A lone tryptophan, set in a helix among oily side chains, marks this site on a DUF2625 domain-containing protein from Eubacteriales. Acidic residues, tyrosines and a lysine lie along the same face. The binder is a nanobody that meets the site with its CDR2 and CDR3 loops. Every structure and outcome here is computed, so binding is only ever predicted, never measured.

Target: MKSEMLLKELNIKENVWFFKDTDNKIIEDFKNKYDMFKDKFFYDQFINSGGFIVDNWIRIYGCGILNVVEKNILYNKDNYVDILIGEDILGGLFALKNEYVYYYAPDSNEWENLEIYYTQFLNWILNSPDNVNKFYQYFRWNNWKKDCKNIKITEGILFYPLLQFEYDIEKRSKKVISIDELIRLNLRL

Starting nanobody: DVQLVESGGGLVQPGGSLRLSCAASGRPLSDFIMGWFRQAPGKAREFVVAISRGGRTKDAVSLEGRFTISRDNAKNTVYLQINSLRPEDTAVYYCASSQNFYFKYVSSEDMYDYWGQGTLVTVSS

This is the structural model for those sequences.
Amino acid sequence: MKSEMLLKELNIKENVWFFKDTDNKIIEDFKNKYDMFKDKFFYDQFINSGGFIVDNWIRIYGCGILNVVEKNILYNKDNYVDILIGEDILGGLFALKNEYVYYYAPDSNEWENLEIYYTQFLNWILNSPDNVNKFYQYFRWNNWKKDCKNIKITEGILFYPLLQFEYDIEKRSKKVISIDELIRLNLRL
Amino acid sequence: DVQLVESGGGLVQPGGSLRLSCAASGRPLSDFIMGWFRQAPGKAREFVVAISRGGRTKDAVSLEGRFTISRDNAKNTVYLQINSLRPEDTAVYYCASSQNFYFKYVSSEDMYDYWGQGTLVTVSS
Repeated sequence: MKSEMLLKELNIKENVWFFKDTDNKIIEDFKNKYDMFKDKFFYDQFINSGGFIVDNWIRIYGCGILNVVEKNILYNKDNYVDILIGEDILGGLFALKNEYVYYYAPDSNEWENLEIYYTQFLNWILNSPDNVNKFYQYFRWNNWKKDCKNIKITEGILFYPLLQFEYDIEKRSKKVISIDELIRLNLRL
Repeated sequence: DVQLVESGGGLVQPGGSLRLSCAASGRPLSDFIMGWFRQAPGKAREFVVAISRGGRTKDAVSLEGRFTISRDNAKNTVYLQINSLRPEDTAVYYCASSQNFYFKYVSSEDMYDYWGQGTLVTVSS
């Protein structure tokens, strides 16, 4: 199992909420849809994981409660990216396209090539909290850790003014809404 | 944990060209987004141009494409080619590096983690 060491790491990290349980029907559907990636590290990880959440902020999908198949059916209908791999509580999306990680940015409503591979992305989110803070420096407010503890796995945060308008993050109003509503809003669905 | 040293500054006539270098040590430049900034006497430091890890570039629109960034990862060096030099290009030029992956905000100084000491370019007849 290529992902064995990762899954052990996820199980012991204090800032990670790891969902070990997988669903056999989701695994079957995933294997049928993504067989072309069967030799990739992320494929092995996803079939052996229900997903995980880092700092109550970034959610990585899997074949369980953070259902990668369902998210891709809903939000990658045109197959612009190869596979959606995660989301954040802003309703941003992470994806793989031609082996690079892409980010669908809520402040631009566009895909951005981050020019890193999946394993570099994993190391970044798990082991580089200062760099993650840097990535989100215009979107994380002073009290974000405390506020995000109460966000359910099905929820995200809508800001007003919307993130595509320049405005002080500390002065924006915030509303907890369904993550799926937030993603649909950002994708203009 | 990366050190950046600019070089190549000096006195140049209007209309001339100049190539600045930024040599890095401690870590490979391929780990970073790289940028050039400048500060004219009595003015705030301003964005000039940046380059992503993959070679995408963004420049300040006001500079009319006269400034070109390039990187040579084998030499661990970033370059700034300045063409059609004008007296208003007189400034201290700074090289900077960012560990961030998000390229949208590269014109903001607070994106950058490591800075060189600068090299002076003087454009005068």

Numbering runs sequentially along each chain and follows no antibody scheme. Each round changes the current lead, initially the starting nanobody. Changed residues always belong to the binder, and the residues they touch belong to the target.

Q: In CDR3, Phe101 nestles against the target's Leu114, Ile116 and Trp124, while Tyr105 hydrogen-bonds to Asp107 and rests on Tyr138 and Phe139. What do Phe101Trp and Tyr105Glu do?

A: Predicted affinity falls sharply, and the model cannot place the binder reliably. Tryptophan may be too bulky for the oily patch, and glutamate brings negative charge toward the target's Asp107.

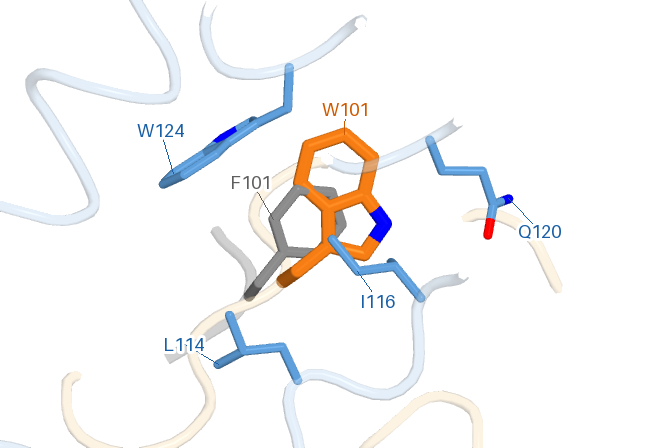
Phe101Trp near the target's Leu114, Ile116, Gln120 and Trp124, with the old side chain gray, the new one orange and target residues blue. The close-ups each come from a single predicted structure, whose polar contacts are dashed; some don't hold up in repeat predictions, and the text doesn't count them.

Q: Asp110 in CDR3 hydrogen-bonds to the target's Gln137 and Tyr138, and through its backbone to Lys134. What if Asp110Ala accompanies Tyr105Ser, which removes the ring beside the target's Asp107, Tyr138 and Phe139?

A: The variant is a far poorer predicted binder. Both small side chains only graze the target, the pose shifts, and neighboring CDR3 contacts disappear. They are probably too short to bridge the gap.

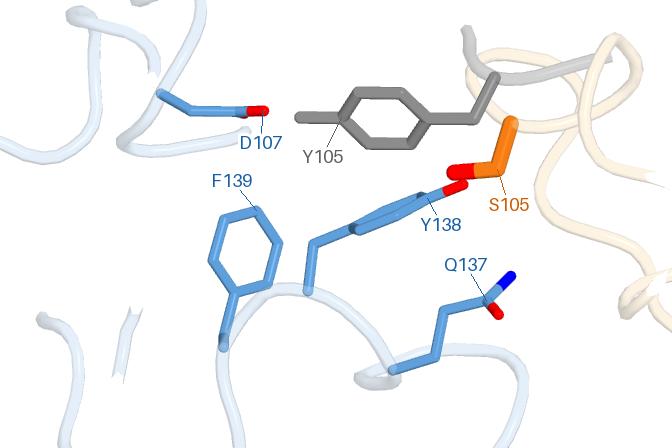
Tyr105Ser with the target's Asp107, Gln137, Tyr138 and Phe139.

Q: Ser52 in CDR2 hydrogen-bonds to the target's Glu115, and Phe101 occupies the oily patch. How do Ser52Tyr and Phe101Gln fare?

A: Predicted affinity drops steeply, with no dependable pose. Polar glutamine likely suits the patch badly, though tyrosine could also crowd CDR2.

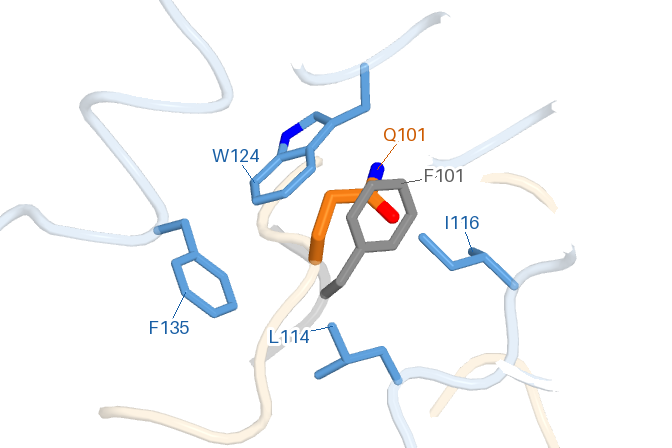
Phe101Gln, laid onto the earlier design's pose, with the target's Leu114, Ile116, Trp124 and Phe135.

Q: Ser52Thr and Asp110Leu alter the partner of the target's Glu115 and the partner of its Lys134, Gln137 and Tyr138. What follows?

A: Predicted affinity holds about level, and the lead stays. Threonine keeps a hydroxyl and the bond to Glu115. Leucine makes little contact and nearby bonds to Lys134 vanish, while the binder's Tyr102 gains the target's Tyr103. Asp110 seems dispensable here, hinting that Tyr105Ser was the costlier change in round two.

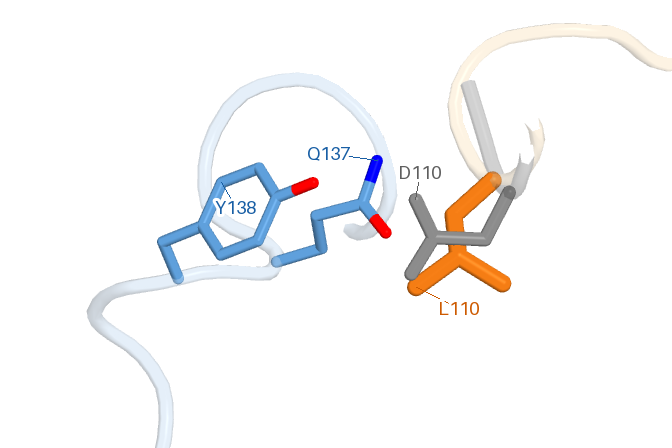
Asp110Leu beside the target's Gln137 and Tyr138.

Q: In CDR3, Gln99 lies against the target's Asn131, Asn100 bonds to the backbone of Lys134, and Tyr102 bonds to Asp107 while touching Ala105, Glu112 and Phe135. What comes of Gln99Gly, Asn100Pro and Tyr102Pro?

A: A much poorer predicted binder results, without a trustworthy pose. Proline restricts the backbone and glycine loosens it, so the loop may lose its shape along with its contacting side chains.

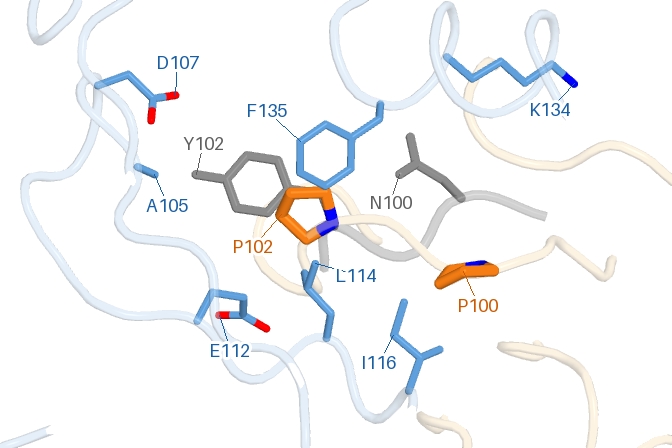
Tyr102Pro and Asn100Pro with the target's Ala105, Asp107, Glu112, Leu114, Ile116, Lys134 and Phe135.

Q: The binder's Asp113, in CDR3, forms a salt bridge with the target's Lys134, and Ser52 bonds to Glu115. What about Ser52Asp with Asp113Ser?

A: Predicted affinity falls a long way, and the docking becomes uncertain. Plausibly, one change sets acid against acid while the other removes a favorable charge pair.

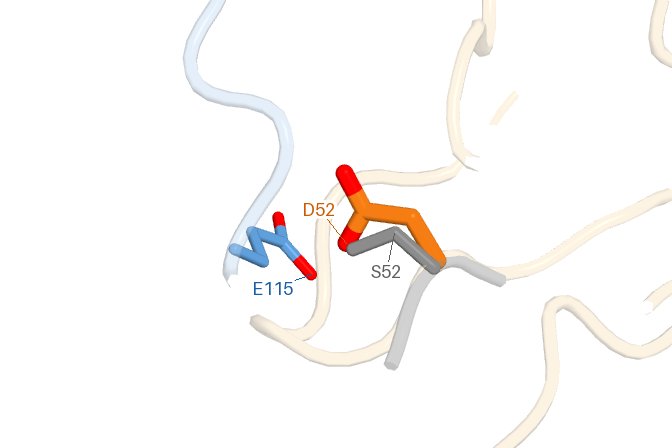
Ser52Asp next to the target's Glu115.

Q: Arg53 in CDR2 only brushes the target's Glu115, as Phe103 in CDR3 does Glu112. What is the effect of Arg53His and Phe103Lys?

A: This is a far poorer predicted binder, with no settled pose. Such faint contacts do not explain the loss; these residues may support the loops themselves.

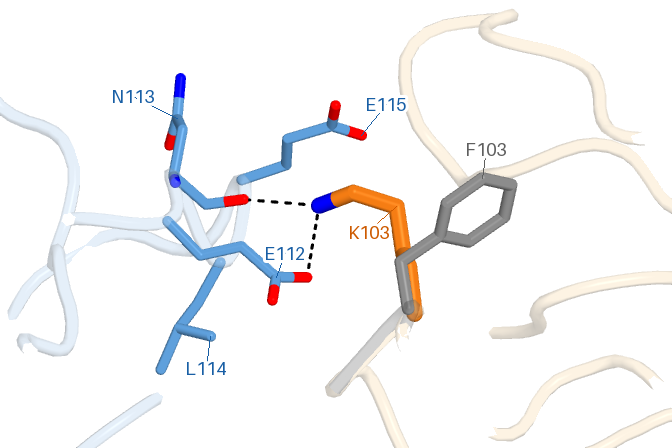
Phe103Lys near the target's Glu112, Asn113, Leu114 and Glu115.

Q: Asn100 bonds to the backbone of the target's Lys134, and the binder's Ser108, in CDR3, bonds to Tyr138. How do Asn100Asp and Ser108Ala compare?

A: Predicted affinity falls. Both new residues make only glancing contact, and the binder's Lys104 loses its bond to the backbone of the target's Asp107. Neither aspartate nor alanine has a side-chain hydrogen-bond donor, which may be the cause.

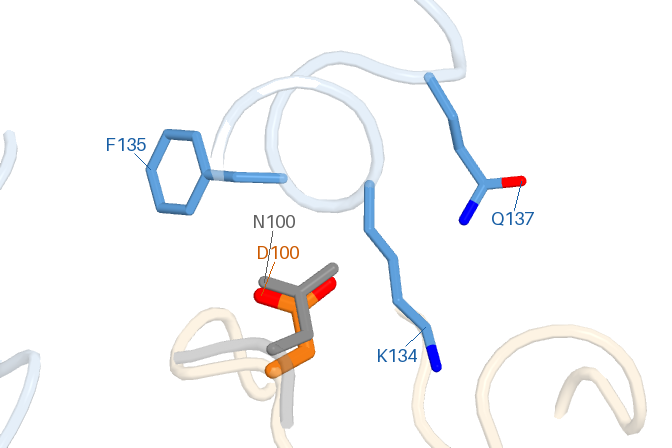
Asn100Asp with the target's Lys134, Phe135 and Gln137.

Q: Gly54 in CDR2 bonds through its backbone to the target's Glu115, and Gln99 touches Asn131. What happens with Gly54Ser and Gln99Gly?

A: The pair makes a poorer predicted binder. Ser54 still bonds to Glu115, but Gly99 has no lasting contact, and the binder's Asn100 moves from the target's Lys134 to Asn131. Added flexibility may let CDR3 slip.

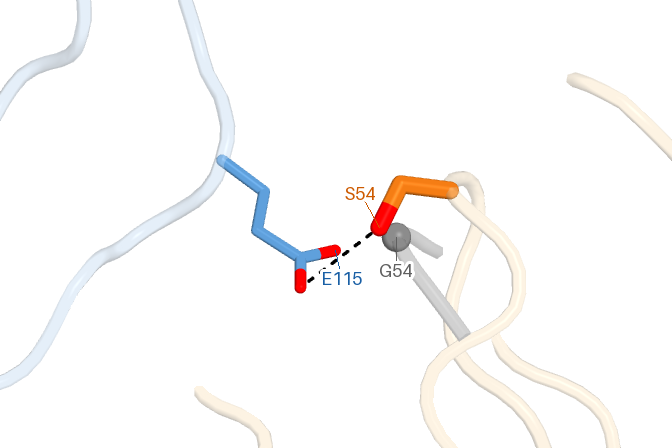
Gly54Ser beside the target's Glu115.

Q: Ser52Ile, Tyr102Pro and Tyr105Val replace the hydroxyl that meets the target's Glu115 and the tyrosines that meet Asp107. How does the design respond?

A: Predicted affinity plunges, and no convincing pose emerges. None of the replacements can hydrogen-bond to those acids, and proline may also distort CDR3.

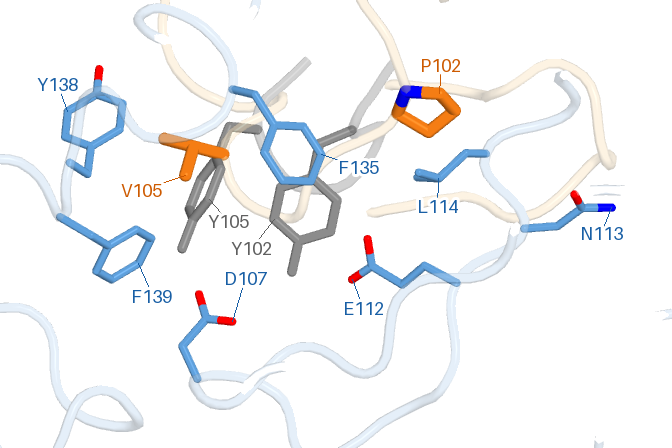
Tyr102Pro and Tyr105Val with the target's Asp107, Glu112, Asn113, Leu114, Phe135, Tyr138 and Phe139.

Q: Gln99 touches the target's Asn131, and the binder's Ser108 bonds to Tyr138. Where do Gln99Glu and Ser108Arg take the design?

A: Predicted affinity rises, and both changes enter the current lead. Glu99 hardly meets Asn131, but Arg108 lies against Tyr138, as the binder's Asp110 now does too. Arginine's long, flat-ended side chain suits an aromatic ring, a likely contribution, though neither change is tested alone.

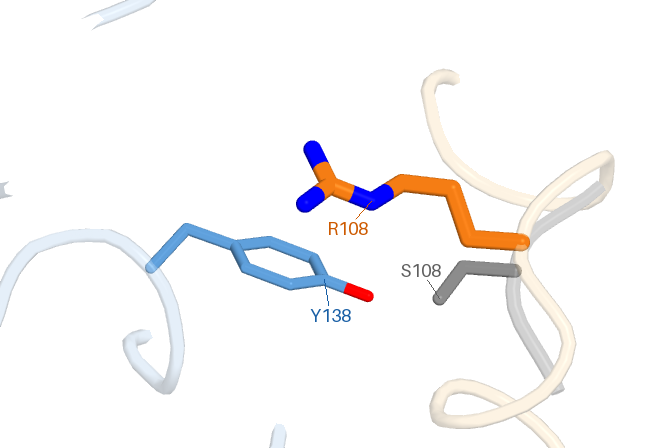
Ser108Arg against the target's Tyr138.

Q: Phe101 covers the target's Leu114, Ile116 and Trp124; Tyr102 meets Ala105, Asp107, Glu112 and Phe135; and Met111, also in CDR3, skims Lys134, Gln137 and Tyr138. What do Phe101Leu, Tyr102Leu and Met111Ile bring?

A: The result is a better predicted binder and becomes the current lead. Leu101 keeps the oily contacts and adds Phe135, and Ile111 settles against Tyr138. Leu102 retains Glu112 and Phe135 but gives up the bond to Asp107. A closer hydrophobic fit may outweigh that loss.

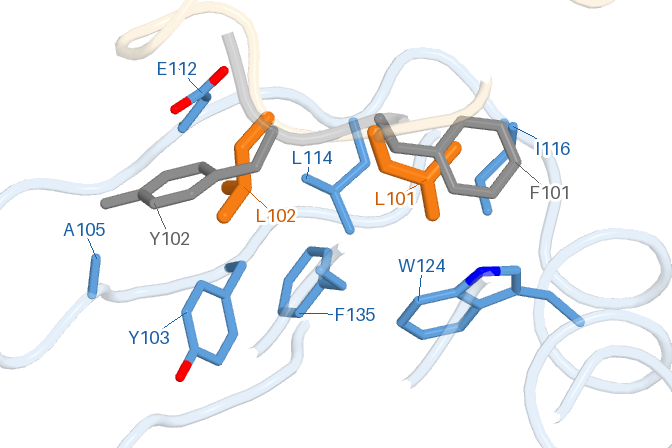
Phe101Leu and Tyr102Leu with the target's Tyr103, Ala105, Glu112, Leu114, Ile116, Trp124 and Phe135.

Q: In this lead, Arg53 bonds through its backbone to the target's Glu115, and Arg108 both leans on Tyr138 and pairs with Glu166. What results from Arg53Asp and Arg108Leu?

A: Predicted affinity falls heavily. Leu108 still touches Tyr138 but cannot form the salt bridge, and Asp53 scarcely reaches Glu115. Removing positive charges and adding a negative one probably works against this acidic surface.

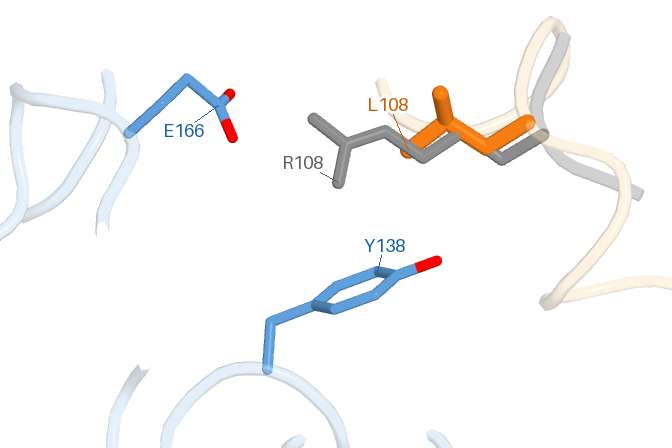
Arg108Leu with the target's Tyr138 and Glu166.

Q: Asn100 bonds to the backbone of the target's Lys134, and Leu102 sits against Glu112 and Phe135. What do Asn100His and Leu102Arg do?

A: Predicted affinity rises, and the current lead takes both changes. His100 keeps the backbone bond and lays its ring against Lys134 and Phe135. Arg102 touches the target's Tyr103 and Phe135 and forms salt bridges with Asp107 and Glu112. The backbones of the binder's Asp110 and Ile111 also bond to Lys134. Both new side chains combine packing with polar bonding, which likely suits this mixed surface.

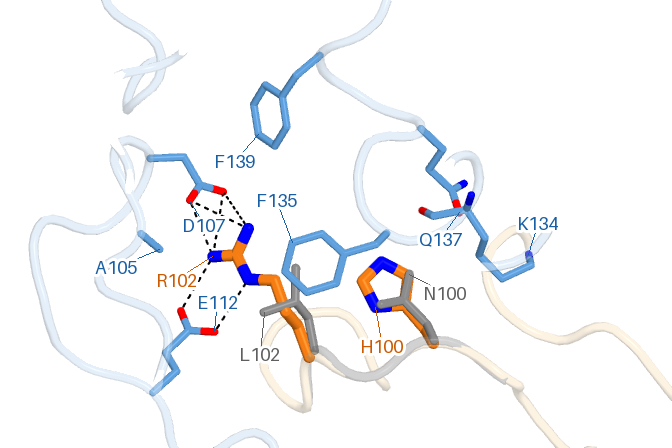
Leu102Arg and Asn100His with the target's Ala105, Asp107, Glu112, Lys134, Phe135, Gln137 and Phe139.

Q: Ser52 and Gly54 bond to the target's Glu115, while His100 engages Lys134 and Phe135. How do Ser52Arg, Gly54Phe and His100Arg turn out?

A: They give a poorer predicted binder. Arg52 gains salt bridges with Glu112 and Glu115, and Phe54 reaches the target's Tyr100. However, Arg100 puts positive charge close to Lys134, which loses its bonds to the CDR3 backbone. Repulsion there may outweigh the added CDR2 contacts.

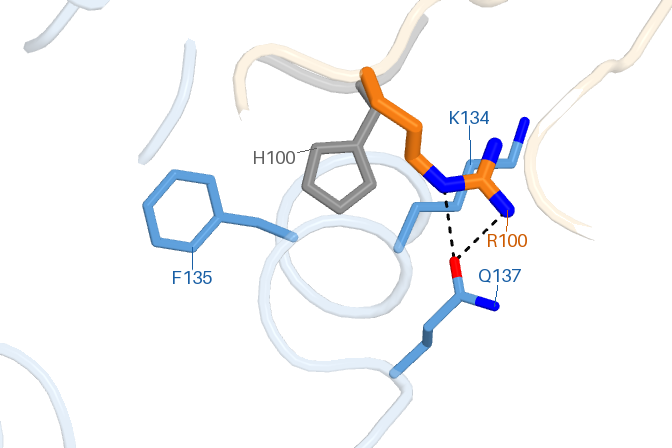
His100Arg near the target's Lys134, Phe135 and Gln137.

Q: Tyr105 bonds to the target's Asp107 and rests on Tyr138, and the backbone of Ile111 bonds to Lys134. What follows Tyr105Ser and Ile111Lys?

A: Predicted affinity tumbles. Neither new residue holds a contact, and the binder's Arg108 loses its bridge to the target's Glu166. Serine again seems too short, and the added lysine may be repelled by Lys134.

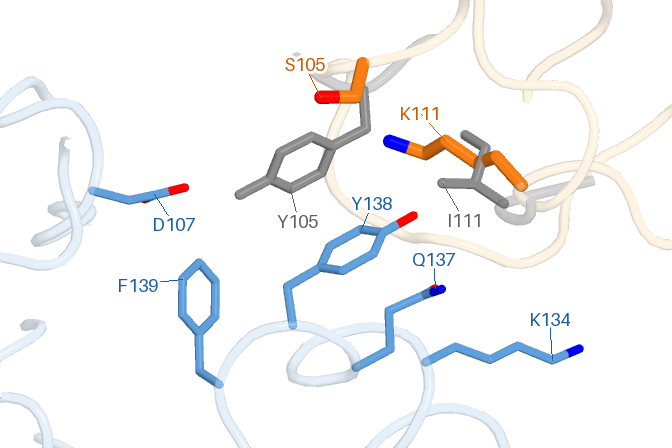
Tyr105Ser and Ile111Lys with the target's Asp107, Lys134, Gln137, Tyr138 and Phe139.

Q: Arg102 pairs with the target's Asp107 and Glu112, and Tyr105 meets Asp107 and Tyr138. What is the outcome of Arg102Leu and Tyr105Trp?

A: Predicted affinity falls. Leu102 touches Glu112, Leu114 and Phe135, and Trp105 covers Tyr138 and Phe139, but neither bonds to Asp107. Hydrophobic contact apparently does not make up for the lost polar bonds.

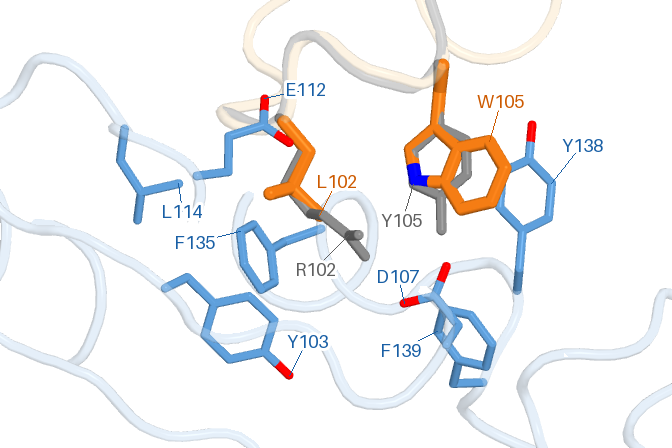
Arg102Leu and Tyr105Trp with the target's Tyr103, Asp107, Glu112, Leu114, Phe135, Tyr138 and Phe139.

The best design is the lead from round fourteen, a far better predicted binder than the start, with a confidently modelled interface. It differs from the start by Gln99Glu, Asn100His, Phe101Leu, Tyr102Arg, Ser108Arg and Met111Ile.

Final nanobody: DVQLVESGGGLVQPGGSLRLSCAASGRPLSDFIMGWFRQAPGKAREFVVAISRGGRTKDAVSLEGRFTISRDNAKNTVYLQINSLRPEDTAVYYCASSEHLRFKYVSREDIYDYWGQGTLVTVSS

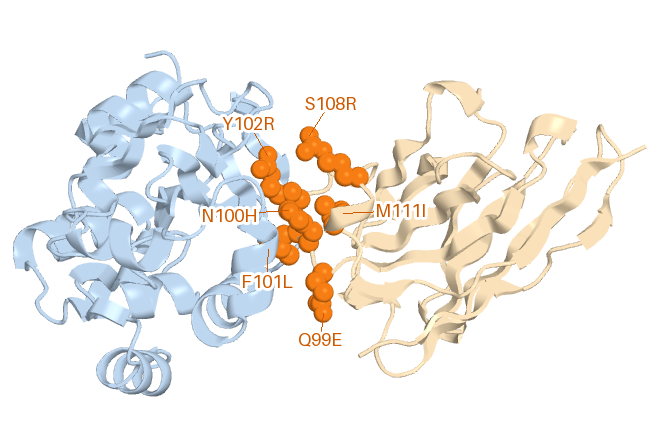
The whole final complex, with the target pale blue, the binder pale orange and side chains that differ from the start as orange spheres.

Since changes always come in groups, preferences at single positions remain inferences. The predictions favor a medium-sized hydrophobic residue at binder position 101, such as leucine, against the target's Leu114, Ile116, Trp124 and Phe135. They favor arginine at binder positions 102 and 108, where it can lie on aromatic rings while reaching the target's Asp107, Glu112 and Glu166. Tyrosine at binder position 105 links the target's Asp107 and Tyr138, and every variant replacing it fares worse.

Around the target's Lys134, the favored binder residues are His100, Ile111 and the salt-bridging Asp113. In CDR2, a small hydroxyl residue at position 52, with Arg53, Gly54 and Arg56, suits the target's Glu115. The predictions argue against acids facing the target's acids, positive charge beside its Lys134, polar or oversized residues in the oily patch, and proline or glycine in the contacting stretch of CDR3.